Mutating a nanobody against a Lysinibacillus DUF2922 protein

The target is a DUF2922 domain-containing protein from Lysinibacillus.

Target sequence: MTQILELQFETTMGKTAIVTIDAPKPAITASDIQQVMQTIITGNVFEVKTGAFVAIKGARIINRQVSTFEFGTV

Starting nanobody: QVQLVQSGGGLVQAGGSLRLSCAASVRLSSINVMGWYRQAPGKQRELVADISSSGNTNYADSGKGRFTISRDNAKNTVYLQMNRLKPEDTAVYYCHALRLAYGVDKAWGQGTQVTVSS

The two are predicted to dock like this:
């Protein structure tokens, strides 16, 4: 099972930018996520073609489960 | 986990200078942003300065023009040079790091007292 933390930002040109993080740490809170996102904005850590990150739009945790079927092997 | 060890600080007369150091337990290239916050008695912790892995710097207005943040990748250390210190700069200074490559890894240093006397 794989957890992914998706951070959603507004850029200076009014577009949405998404930063995806492997989030294996249990107990991460909404407050922690908000502080992290503000730190990213304040530090100008990332830049995309639509400008700098200027506001928080949202965040989500995505749980991914993979089942693998093997054929012809032991 | 990123661990941060601070050094520097102490008592200095107004107009004096101090350099704070913060050593990280991992390579600085793996840390997305690193820098300092400060907290005076009865006040909220506030950003002082930070530097990103790409070298972008950001300074709070209270220290702009007087404080300089820098990094030394070989020593895994970030420095805050504080010049022309004022009594208003008196606070506990905390080093902070955010590393995103291995999940969300936030770290704070132990804190160091900076006291500026008139």
């Amino acid at each position: 099972m794989t957890q992914i933390l998706e951070l959603q930002f507004e850029t200076t040109m009014g577009k949405t930018a998404i930063v995806t993080i492997d989030a294996p740490k249990p107990a991460i809170t909404a407050s922690d996520i908000q502080q992290v996102m503000q730190t990213i904005i304040t530090g100008n850590v990332f830049e995309v073609k639509t400008g700098a990150f200027v506001a928080i739009k949202g965040a989500r945790i995505i749980n991914r489960q993979v089942s693998t079927f093997e054929f012809g092997t032991v | 986990q990123v661990q941060l060890v601070q050094s520097g600080g102490g008592l200095v007369q107004a107009g004096g200078s101090l350099r704070l150091s913060c050593a990280a337990s991992v390579r600085l290239s793996s840390i997305n942003v690193m820098g300092w916050y400060r907290q005076a008695p009865g006040k909220q912790r506030e950003l002082v300065a930070d530097i990103s892995s790409s070298g972008n710097t950001n300074y709070a207005d209270s220290g702009k023009g007087r404080f300089t943040i820098s990094r030394d990748n070989a020593k895994n250390t970030v420095y805050l040079q504080m010049n022309r210190l004022k009594p208003e700069d008196t606070a506990v200074y905390y080093c902070h790091a955010l590393r995103l490559a291995y999940g969300v890894d936030k770290a704070w240093g132990q804190g160091t007292q900076v006291t500026v006397s008139s």

Every structure and every effect on binding described here comes from computation rather than measurement.

The first variant, Y102R+V104Y+K106M in CDR3, is expected to be a much stronger binder than the starting nanobody. The start has no reliable placement on the target, but now Y104 lies against target L5, I21 and V36, M106 rests on target helix residues D32, Q35 and V36, and R102 grazes target D22. An aromatic ring and an uncharged, flexible chain plausibly suit this largely hydrophobic surface, though no single mutation can be credited. This becomes the running best.

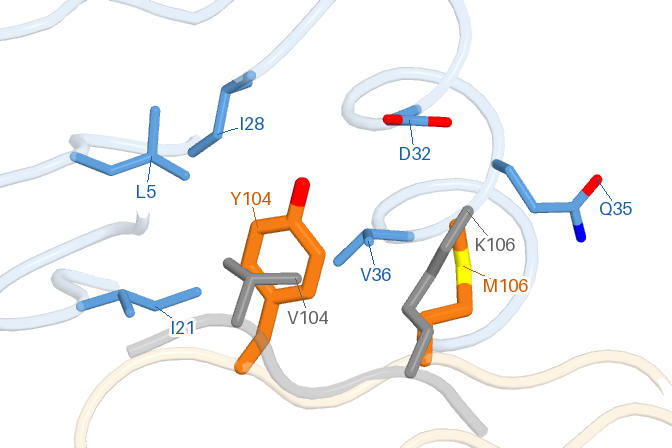
V104Y and K106M near target L5, I21, D32, Q35 and V36, with old side chains gray, new ones orange and target residues blue. Each close-up shows one of several predicted models, with close polar atoms joined by dashes; only those that persist from model to model count as bonds in the text.

N58Q, in CDR2, is expected to give a weaker binder. The asparagine sits against target T42, whereas glutamine hardly reaches it. The amide is the same, so the extra methylene may fit poorly in these surroundings. N58 stays.

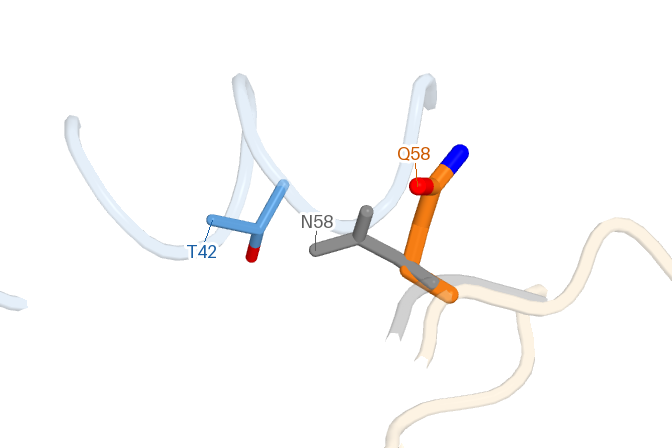
N58Q beside target T42.

With G103T in CDR3, we can expect a stronger binder. Glycine makes a backbone-to-backbone hydrogen bond with target D22. Threonine also bonds to that backbone and adds packing against target D22 and P24. Next door, binder R102 gains a backbone hydrogen bond and a salt bridge with D22, while framework Y37 meets target Q35. A beta-branched residue may steady the loop along the target strand. T103 joins the running best.

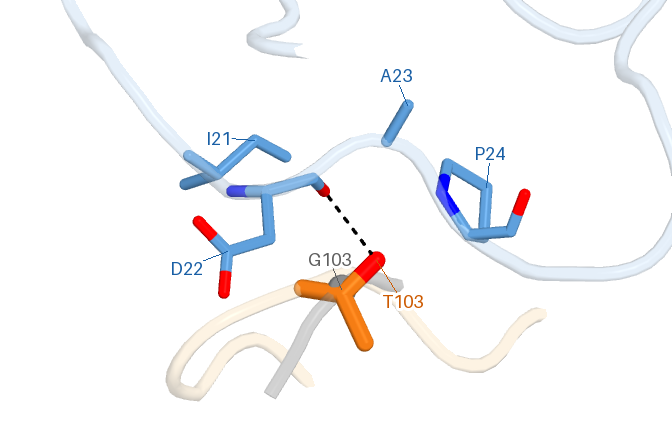
G103T alongside target I21, D22, A23 and P24.

D50N+L98F+Y104W is expected to be a much weaker binder. In CDR2, N50 keeps a hydrogen bond to target T42 but loses the packing. In CDR3, F98 adds target I40 to its contacts as binder L100 loses it, and W104 trades target L5 and P24 for I28. Binder T103 also stops packing against target D22. Two enlarged side chains may crowd the loop, and none of these mutations is kept.

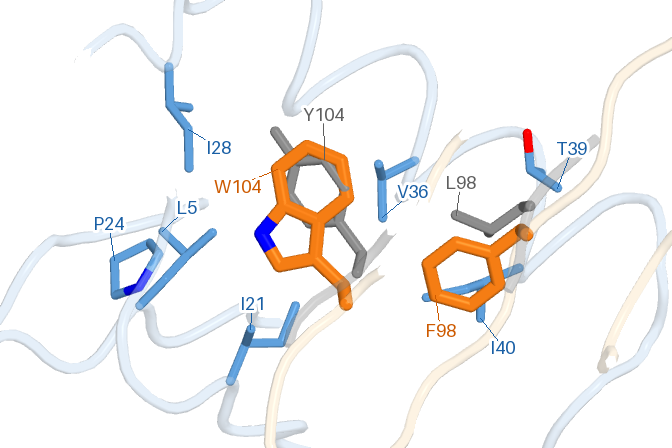
Y104W and L98F among target L5, I21, P24, I28, V36, T39 and I40.

For A101Y, also in CDR3, the expectation is a far weaker binder. Alanine only brushes target I21, yet with tyrosine the nanobody can no longer be placed reliably. That faint contact doesn't explain so large an effect; perhaps the loop cannot accommodate a bulky residue here. Alanine stays.

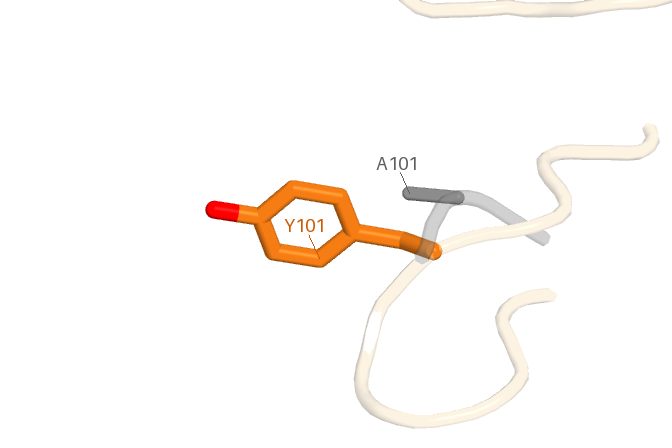
A101Y, with no target residue close enough to be drawn.

The CDR2 combination D50S+N56Y+N58Q is expected to make a stronger binder. Y56 lies across target G43 and N44, where asparagine only grazes N44. S50 gives up the aspartate's hydrogen bond and packing with target T42, while Q58 settles against T42, which N58 by now only skims. Framework Y37 and L47 lose packing with target Q35 and T42, respectively. A flat ring over a glycine is an appealing explanation, but it isn't isolated. Notice that N58Q is unfavorable alone, so either its context matters or its partners outweigh it. All three enter the running best.

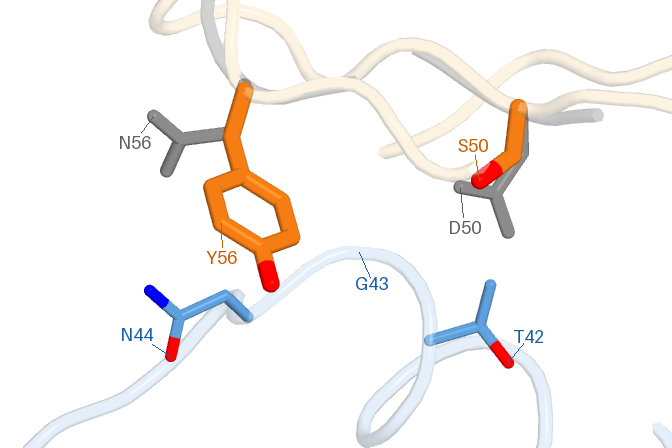
N56Y and D50S near target T42, G43 and N44.

L98F on its own is expected to yield a weaker binder. Phenylalanine keeps the leucine's contacts with target V36 and T39 and reaches I40, but binder L100 again shifts from target I40 to I21. The ring seems to displace a neighbor from a good position, so the added contact brings no net benefit. Leucine is retained.

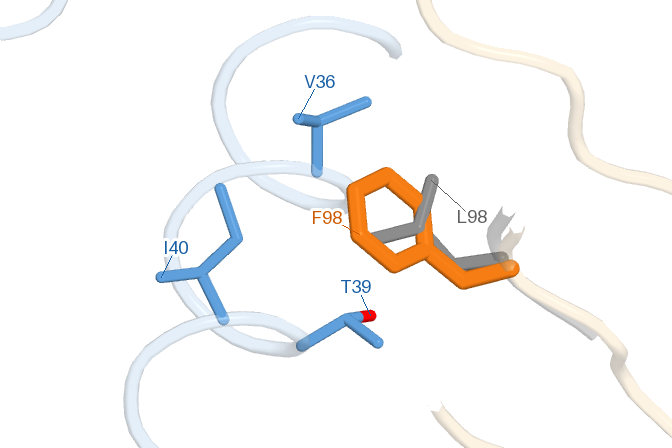
L98F against target V36, T39 and I40.

T103G+Y104V+M106H is expected to be a far weaker binder, and it has no dependable bound model. The mutations remove the threonine beside target D22, the ring covering target L5, I21, P24 and V36, and the methionine on the target helix. Disturbing the strand and helix contacts together probably leaves too little to hold CDR3. The running best is unchanged.

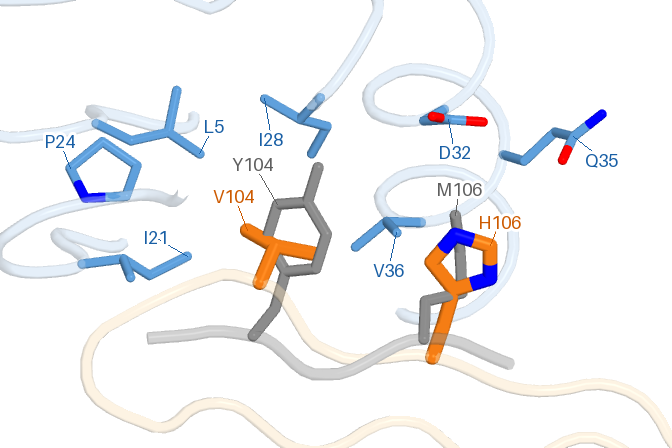
Y104V and M106H with target L5, I21, P24, D32, Q35 and V36.

After Y56H, the nanobody is expected to bind about as well as before. Histidine covers target G43 and N44 just as tyrosine does, which suggests that a smaller flat ring will serve and the hydroxyl is dispensable. With nothing gained, Y56 remains.

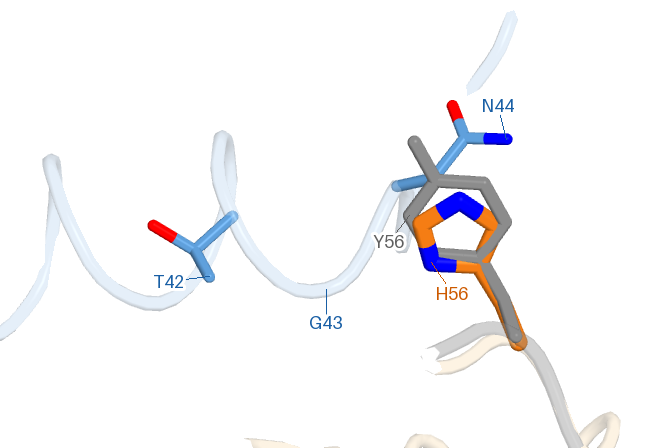
Y56H next to target T42, G43 and N44.

From L100I+A101K+Y104G, expect a much weaker binder. I100 keeps target I40 and F46 and adds I21, while K101 finds no lasting partner. G104 retains only a light touch on target I21, abandoning L5, P24 and V36, and binder T103 loses its hold on target D22. Uncovering the hydrophobic patch is the likeliest cause, although the other mutations may contribute. The variant is dropped.

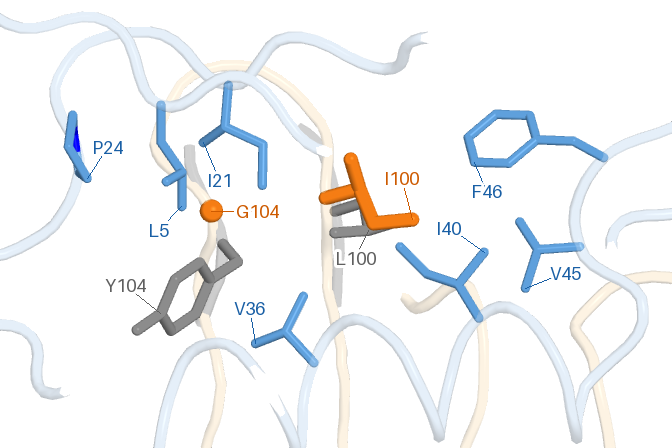
Y104G and L100I near target L5, I21, P24, V36, I40 and F46.

L98V is expected to produce a much weaker binder. Valine still touches target V36 and T39, so the visible changes lie elsewhere: binder Y104 picks up target I28, and binder T103 loses its hydrogen bond and packing with target D22. The shorter, beta-branched side chain may shift how the whole loop sits. L98 stays in place.

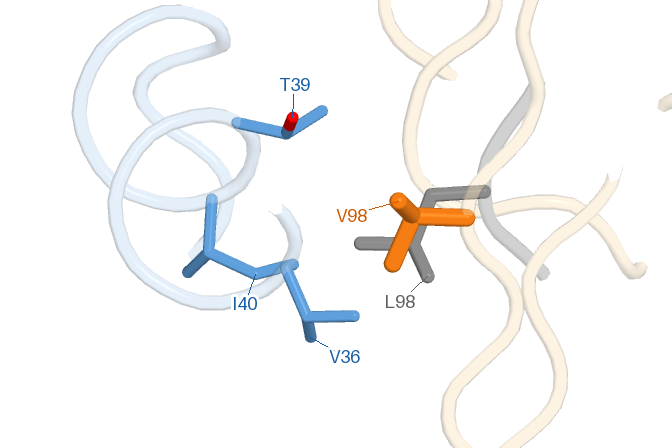
L98V beside target V36, T39 and I40.

Y56R+L98N+R102E is expected to be a far weaker binder and is set aside. No trustworthy complex emerges, so only the old contacts offer clues. E102 would put a negative charge where arginine pairs with target D22, N98 would bring a polar amide to target V36, and R56 replaces the ring over target G43 and N44. Any of these could contribute.

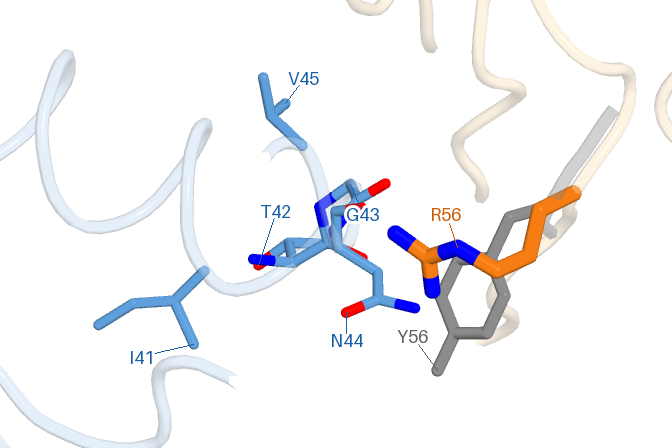
Y56R, with the variant laid onto the earlier design's pose, near target T42, G43, N44 and V45.

With S53D in CDR2, the binder is expected to be neither stronger nor weaker. Neither serine nor aspartate makes a lasting contact with the target, which probably explains why the added charge matters so little. The running best keeps serine.

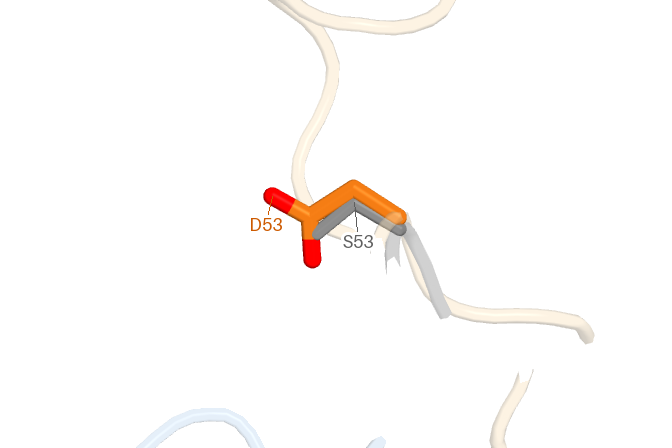
S53D, with no target residue near enough to show.

Y104M leaves us expecting a weaker binder. Methionine preserves contact with target I21, P24 and V36 but exchanges L5 for I28, and binder T103 lets go of target D22. Hydrophobicity alone appears insufficient here; the tyrosine's shape may both reach L5 and keep its neighbor aligned. Tyrosine is kept.

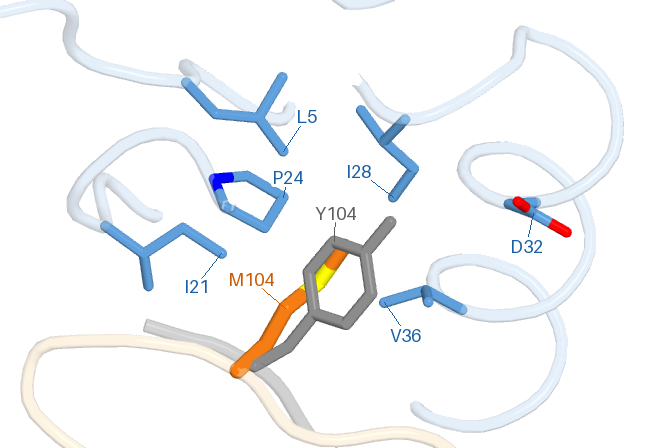
Y104M among target L5, I21, P24, I28 and V36.

Combining L98F+R102K+Y104R is expected to give a much weaker binder, with no convincing bound arrangement. F98 is already unfavorable alone, K102 keeps the charge but lacks arginine's forked hydrogen-bonding group for target D22, and R104 would bring a charge onto the hydrophobic patch around target I21 and V36. Their shares can't be separated, and none carries forward.

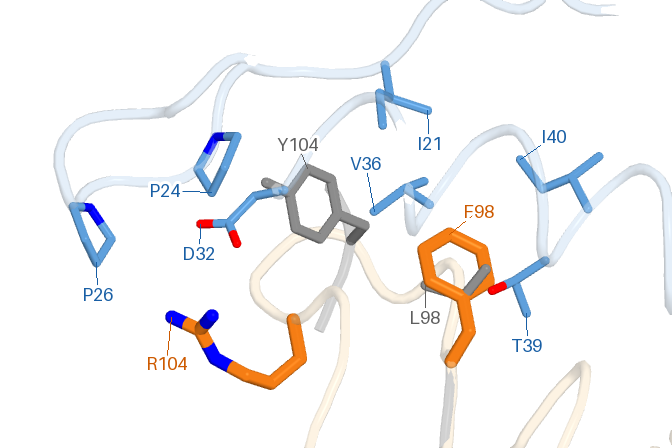
Y104R and L98F, with the variant laid onto the earlier design's pose, near target I21, P24, V36, T39 and I40.

V33L+Q58Y+R102H is expected to be a much weaker binder. In CDR1, L33 keeps target G43 but swaps T39 for V45, while Y58 still lies against target T42. H102 retains the backbone hydrogen bond to target D22 without the salt bridge or packing. Binder Y37 also loses a hydrogen bond to target Q35, and binder H96 leaves target Q35 and T39. Losses on both the strand and the helix probably add up, and the running best stands.

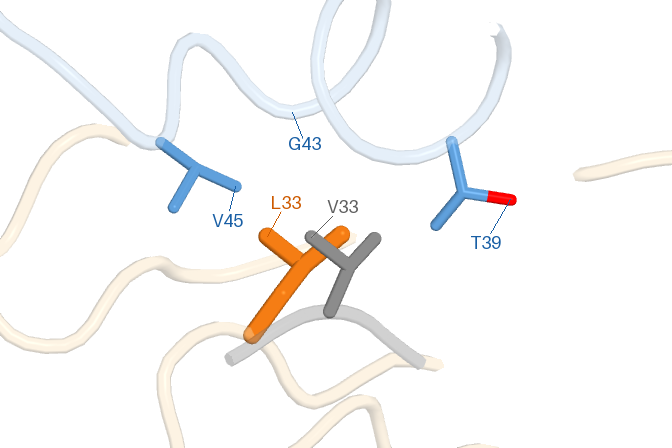
V33L near target T39, G43 and V45.

For Q58R+L100T+A101L, a far weaker binder is expected. R58 gains a hydrogen bond to the backbone of target T42, but T100 loses target F46 while keeping I40, and L101 makes no steady contact. Binder R102 and T103 both lose their hydrogen bonds to the backbone of target D22. The CDR3 mutations may pull the loop out of line with the strand, outweighing the new CDR2 bond. None is adopted.

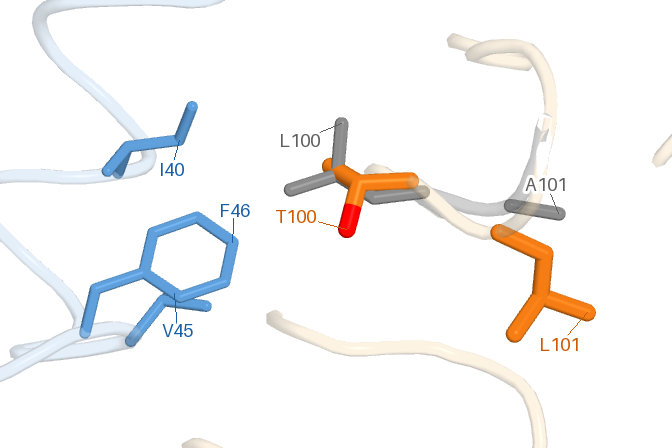
L100T and A101L with target I40, V45 and F46.

L98I+R102P+Y104V is expected to make a weaker binder, so it is not kept. I98 still meets target V36 and T39. P102, with neither a positive charge nor a backbone NH, only skims target D22, and binder N32 loses target V45. V104 gives up target L5 but keeps I21, P24 and V36 and forms its own backbone hydrogen bond with D22. That replacement bond may be why the predicted loss isn't larger.

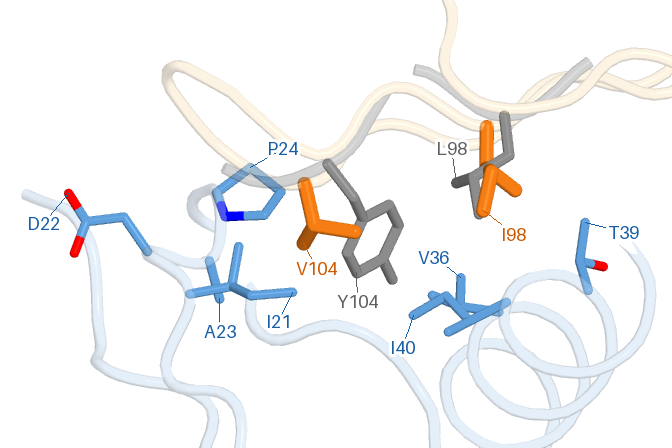
Y104V and L98I near target I21, D22, P24, V36 and T39.

The best design overall is the starting nanobody with D50S+N56Y+N58Q+Y102R+G103T+V104Y+K106M. It has a confidently modelled interface and is expected to be a much stronger binder than the start.

Final sequence: QVQLVQSGGGLVQAGGSLRLSCAASVRLSSINVMGWYRQAPGKQRELVASISSSGYTQYADSGKGRFTISRDNAKNTVYLQMNRLKPEDTAVYYCHALRLARTYDMAWGQGTQVTVSS

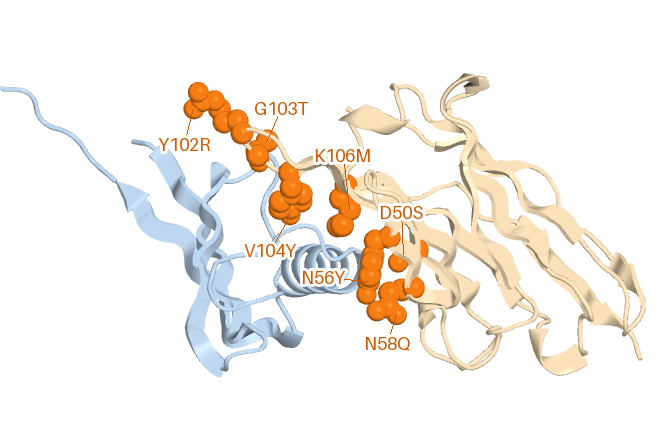
The whole final complex, with the target pale blue, the binder pale orange and the side chains that differ from the start as orange spheres.

The predictions favor a CDR3 that spans the target's strand at I21 and D22 and its helix from D32 to I40. On the strand side, that means arginine at binder position 102 for a salt bridge and threonine at 103, both hydrogen-bonded to the backbone of target D22. Tyrosine is preferred at binder 104 to cover target L5, I21, P24 and V36, and leucine at 98 to fit against target V36 and T39. Binder M106 on the helix and L100 on target I40 and F46 complete the hydrophobic face, though neither is tested alone.

Around that core, the models accept either tyrosine or histidine at binder 56 over target G43 and N44, and either serine or aspartate at 53. Binder N32, V33, Y37, Q58, H96 and W108 supply supporting contacts along the target helix and the loop after it. The predictions argue against enlarging or shortening binder L98, adding bulk at 101, or replacing Y104, even with another hydrophobic residue. They also disfavor combinations that give up the salt bridge to target D22, and new contacts that come at the expense of a neighbor's.